Side-chain swaps in a minibinder for a DUF2007 protein

Target, a DUF2007 domain-containing protein from a Chitinophagales bacterium: MDTEWIKVYETSKPHQAAMVQSILEEHNIKAVILNQQDSSYITIGEVAVYVSIEQAAEAYVIIDNQPL

Starting binder, 94 residues: EEEKEKKETKEEKKKRLISILKKFLKPFFELIGNDEVSEELEEKFAEIFENAEDEEEFVEEIMKLIGSPSRRVKRKLRRLVRLIKQIKEKILKD

Predicted starting complex, target first:
């Protein structure tokens, strides 16, 4: 319970979340994906990328520099 | 002796929050092309962060502090503010 997670990226496209996770991990930032697109009848849903609070500032900059 | 692990005081939570906010300042200023971050600027950021009622107020007060930022800077600041708000809610929430 020592790690607090912050959502730093949200997208409707799972491949974009995976790319963000991979890029963050290349920079030694642990990233977790939470997929909220679980309903077959509801197309509205987001895939989110979370990082620790301690690394959120680094993640913010890295993500902002990506061509998305 | 008993619970250094469970209960942060309100003051300790605020100090932790300000420490985290300061970690965002240098990267944010680098993103907008401003390379000067002073202790005075950090103090003003923290003051605005504590006093602002919502994201829009926080954005407007920060923009006053850094001058006449572009629409690009405003967009980047809005992203930053949303992240900081999440962090504030997690730390100040029990």

The target site combines a helical face (I53, A56, A57, Y60, V61, D64), a strand (W5 to V8) and the loop residue E4. The binder meets it with helix 1 (R16 to L31) and helix 4 (K76 to K90), and all swaps are in the binder. Every structure and verdict here is a prediction, untested by experiment.

1. Q: How does the starting design respond to F24M with L80M?

A: The modelled interface deteriorates. In helix 1, F24 lies against target A56, A57 and Y60, whereas methionine reaches only A57. M80, in helix 4, keeps leucine's contact with target Y60. Binder I20 also loses target I53, and binder L31 loses target D64, so thinner packing is the likely cost.

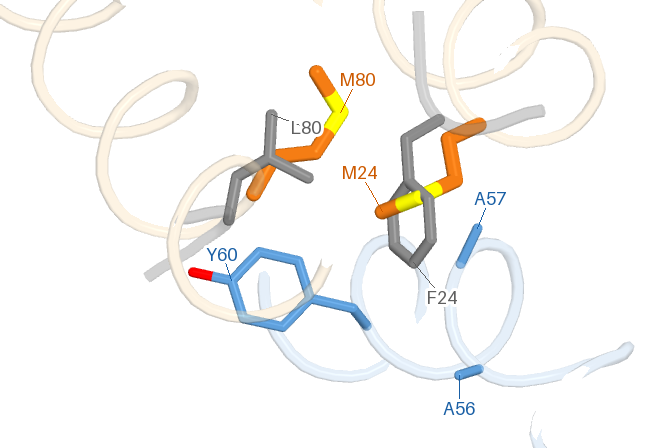
F24M and L80M beside target A56, A57 and Y60, with old side chains gray, new ones orange and target residues blue. Throughout, dashed lines are the polar contacts of just the one model drawn; the description keeps to bonds found in a majority of the models.

2. Q: What follows from F24Y and K90H?

A: The modelled interface deteriorates sharply, and the mutant has no reliable placement. Tyrosine adds a hydroxyl at a largely nonpolar patch. Histidine replaces a lysine that hydrogen-bonds to the target's W5 backbone and lies against its I6 and I53. Either swap could be responsible.

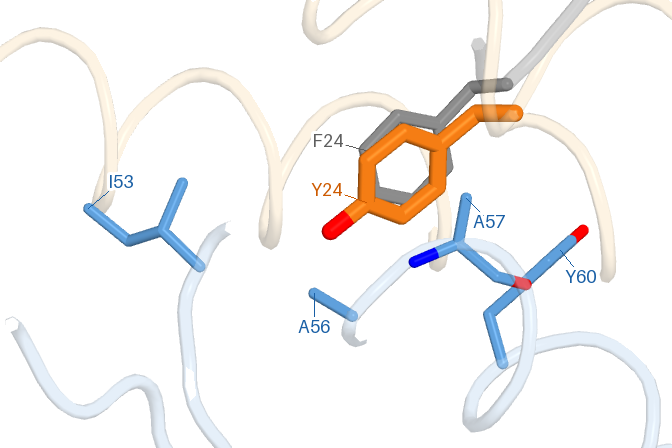
F24Y, overlaid on the earlier design's pose, with target I53, A56, A57 and Y60.

3. Q: What about I20A with L80F?

A: The pair weakens the modelled interface. Alanine gives up I20's contact with target I53. F80 still meets target Y60, but binder F24 no longer does, perhaps because the added ring crowds that tyrosine.

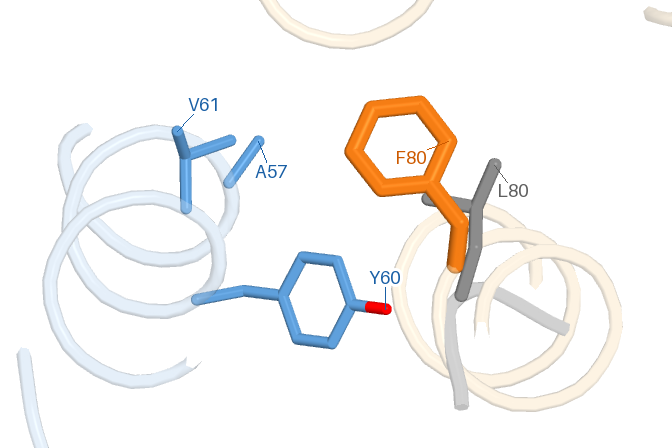
L80F near target A57, Y60 and V61.

4. Q: How do R16A and F24L fare together?

A: The modelled interface worsens, with no trustworthy pose. Alanine cannot form R16's salt bridge to target E4, and leucine offers the target helix less surface than phenylalanine. Their separate effects are unknown.

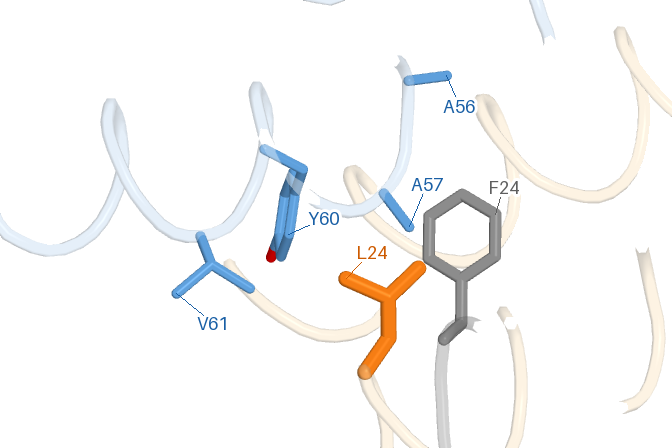
F24L with target A56, A57, Y60 and V61.

5. Q: What happens with L31M and R79E?

A: The result is a poorer modelled interface. M31 retains leucine's contacts with target Y60, V61 and D64. E79 hydrogen-bonds to target Y60, but forfeits arginine's salt bridge to D64 and may repel that acid. Binder F24 also loses target Y60, while binder Q86 and K90 lose their hydrogen bonds to the target strand.

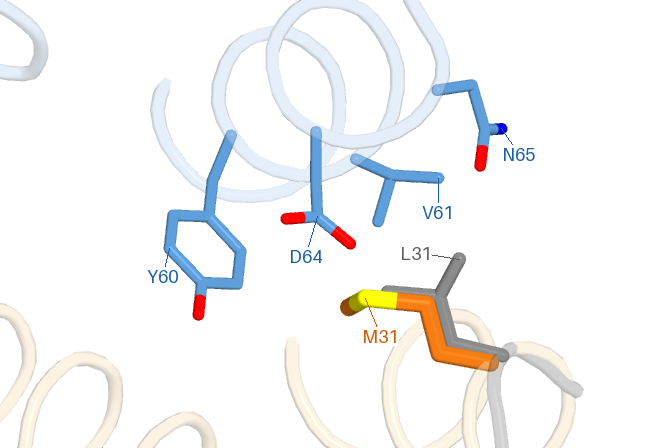
L31M beside target Y60, V61, D64 and N65.

6. Q: What is the effect of L83E with I91E?

A: A large deterioration of the modelled interface follows, and the pose becomes uncertain. L83 sits against target V8 and Y60, while I91 only grazes target I53. Burying a charge at 83 is plausibly the greater cost, though both positions turn acidic at once.

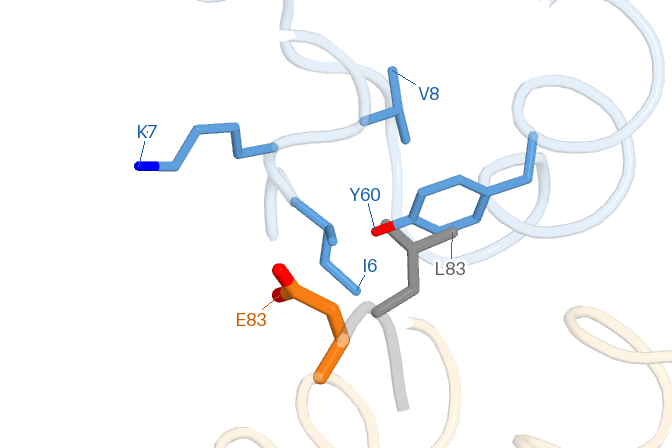
L83E with target I6, K7, V8 and Y60.

7. Q: Where do R79K and L83M leave the design?

A: The modelled interface is essentially unchanged, so the start remains the best design so far. K79 loses the salt bridge to target D64 and only brushes Y60. M83 keeps target V8 and Y60 and adds I6 and A56, so its wider nonpolar reach may offset the loss.

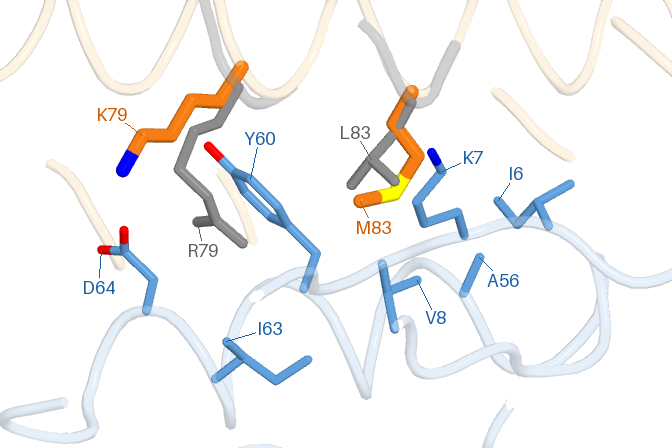
R79K and L83M with target I6, V8, A56, Y60 and D64.

8. Q: How does I20M with K76T compare?

A: The modelled interface deteriorates, leaving no dependable pose. K76 has a backbone hydrogen bond with target Y60 and a salt bridge to D64, which short, neutral threonine cannot reproduce. Flexible methionine may also suit target I53 less well than isoleucine does.

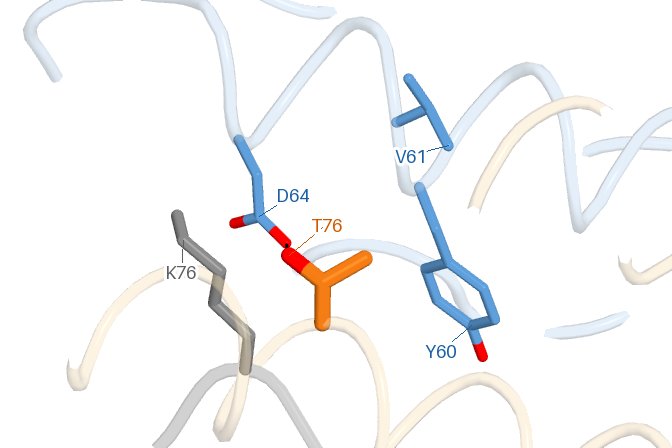
K76T near target Y60, V61 and D64.

9. Q: What do L77F and Q86S do?

A: They degrade the modelled interface. L77 only skims target Y60, and phenylalanine finds no lasting contact. Q86 lies along target I6 and K7 and hydrogen-bonds to the K7 backbone. Serine keeps only I6, probably being too short for the rest.

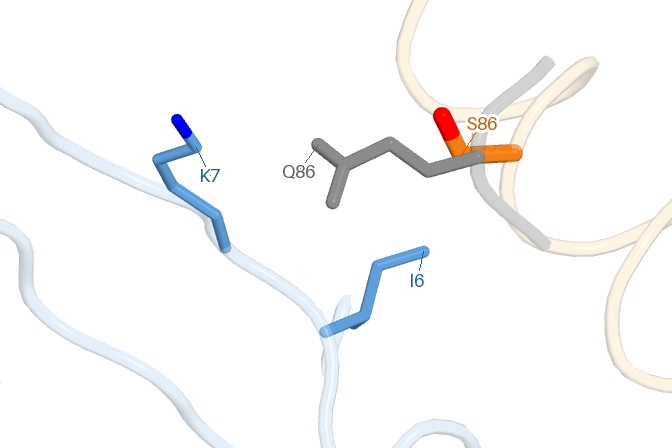
Q86S beside target I6 and K7.

10. Q: What comes of R16A with L77R?

A: The modelled interface deteriorates severely, and the binder cannot be placed reliably. The bridge to target E4 is again removed. Since L77 makes so little target contact, arginine there might disturb the binder's own packing, though nothing here shows that.

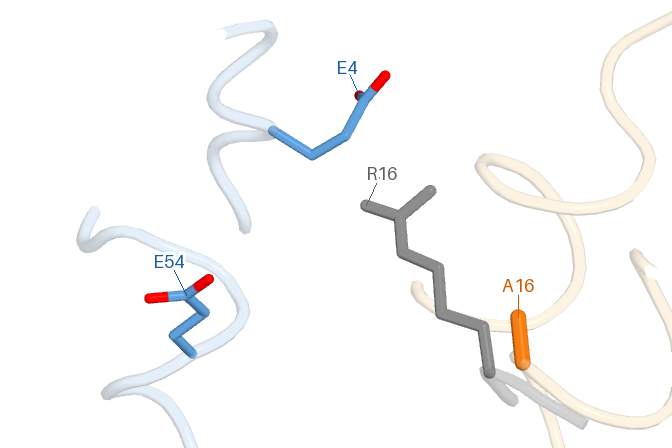
R16A near target E4 and E54.

11. Q: How do P27A and K90I perform?

A: The modelled interface improves greatly, and this mutant becomes the best design so far. Position 27 shifts its contact from target V61 to Y60, and replacing proline may steady helix 1. I90 gives up lysine's hydrogen bond to target W5 and its contact with I6, resting instead against E4 and I53. A nonpolar side chain may suit that spot, but neither swap can be credited alone.

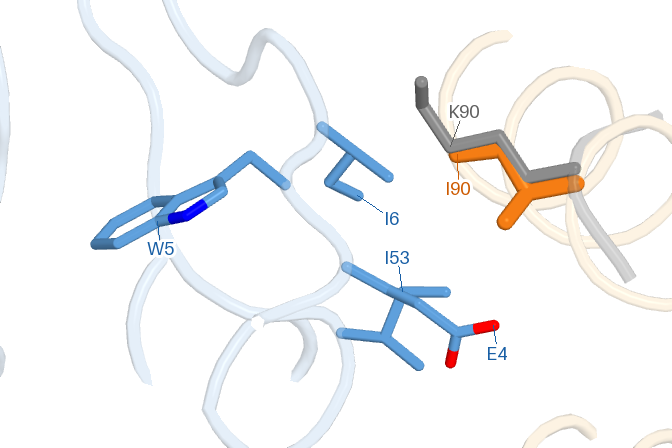
K90I with target E4, W5, I6 and I53.

12. Q: With A27 and I90 carried forward, what do F24L and L83I do?

A: The modelled interface holds level, and neither swap is kept. L24 retains target A57 but loses A56 and Y60, while binder F28 gains Y60, perhaps compensating. I83 touches target I6, V8 and Y60, as leucine does in this background. Leucine at 24 is thus tolerated here, hinting that R16A mattered in mutant 4.

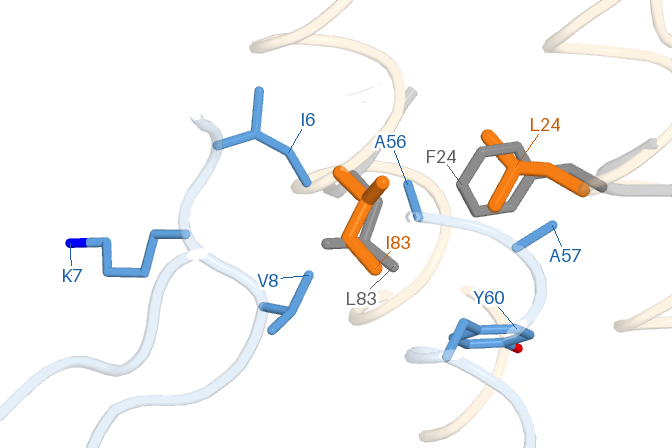
F24L and L83I with target I6, V8, A56, A57 and Y60.

13. Q: What results from R16N and A27R?

A: The modelled interface slips below that of the best design so far. Asparagine loses the salt bridge to target E4 and makes no stable contact. R27 leaves target Y60 for A57 and V61, nonpolar partners that offer its charge nothing. Both changes could contribute.

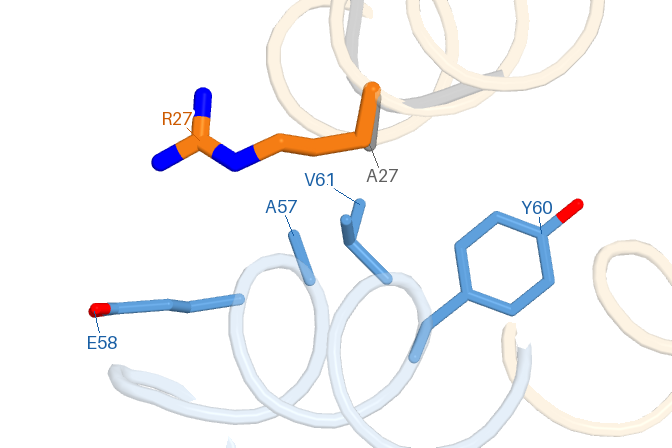
A27R near target A57, E58, Y60 and V61.

14. Q: How does the design take F24W with A27M?

A: Its modelled interface deteriorates markedly. W24 keeps target A56, A57 and Y60, and M27 trades Y60 for V61. Elsewhere, binder I20 loses target I53 and binder R79 loses its bridge to target D64. The added bulk may be pushing the binder out of position.

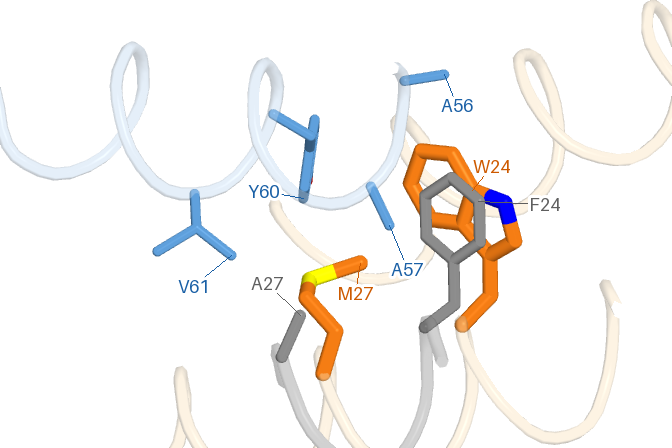
F24W and A27M with target A56, A57, Y60 and V61.

15. Q: What is the outcome of E2P with L83I?

A: The modelled interface improves, and both swaps enter the best design so far. Position 2, in the N-terminal loop, has no lasting target contact before or after. I83 keeps target V8 and Y60 but releases I6, which binder I90 picks up. This small rearrangement does not clearly explain the gain or which swap supplies it.

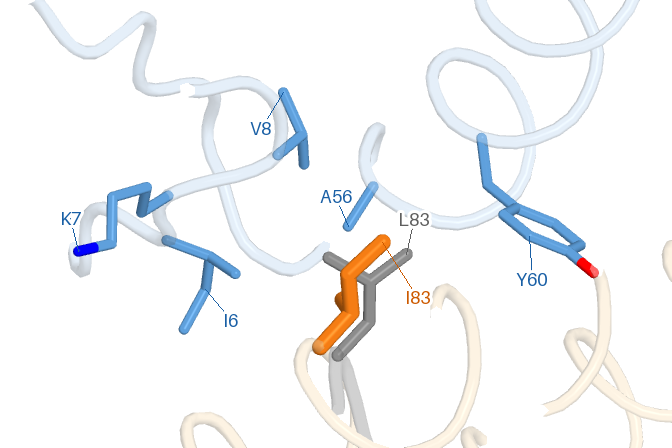
L83I with target I6, K7, V8, A56 and Y60.

16. Q: What do E3P and L80M bring?

A: The modelled interface stays much the same, and the mutant is set aside. Neither loop residue at 3 engages the target steadily, and M80 meets target Y60 as leucine does. This tolerance points toward F24M as the trouble in mutant 1, although the backgrounds differ.

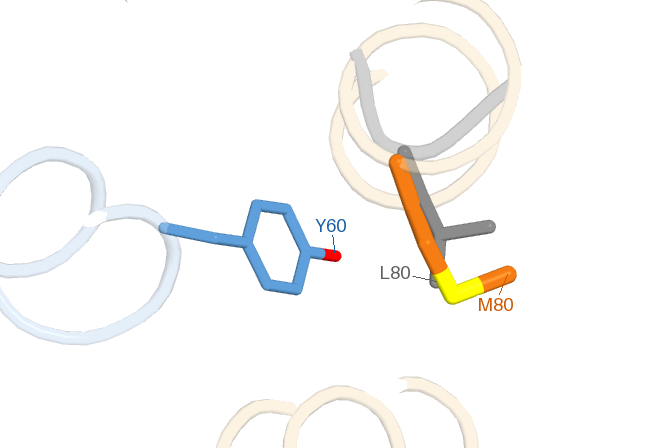
L80M beside target Y60.

The best design overall is mutant 15, which carries E2P, P27A, L83I and K90I and has a confidently predicted interface, much improved over the start.

Final sequence: EPEKEKKETKEEKKKRLISILKKFLKAFFELIGNDEVSEELEEKFAEIFENAEDEEEFVEEIMKLIGSPSRRVKRKLRRLVRIIKQIKEIILKD

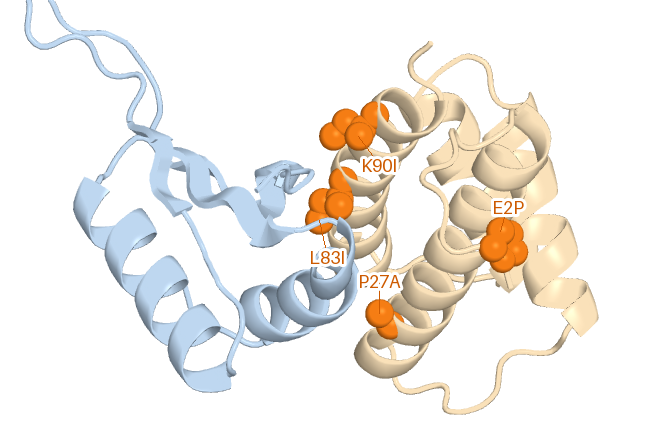
The final complex, with the target pale blue, the binder pale orange and side chains that differ from the start as orange spheres.

For this target, the predictions favor nonpolar packing around Y60, supplied by binder F24, a small A27, L31, L80 and I83. Leucine at 24 and methionine at 80 or 83 are tolerated in some combinations. Binder I20, I87 and I90 extend the nonpolar surface toward target I53 and I6. Around this core, the models favor R16 opposite target E4, K76 and R79 opposite target D64, and a glutamine at 86 to reach the target's K7 backbone.

Because the swaps come in pairs, the cautions are inferences. The predictions argue against acids at binder 79 or 83, bulkier rings at 24 or 80, long side chains at 27, and shortening the side chains at 16, 20, 76 or 86.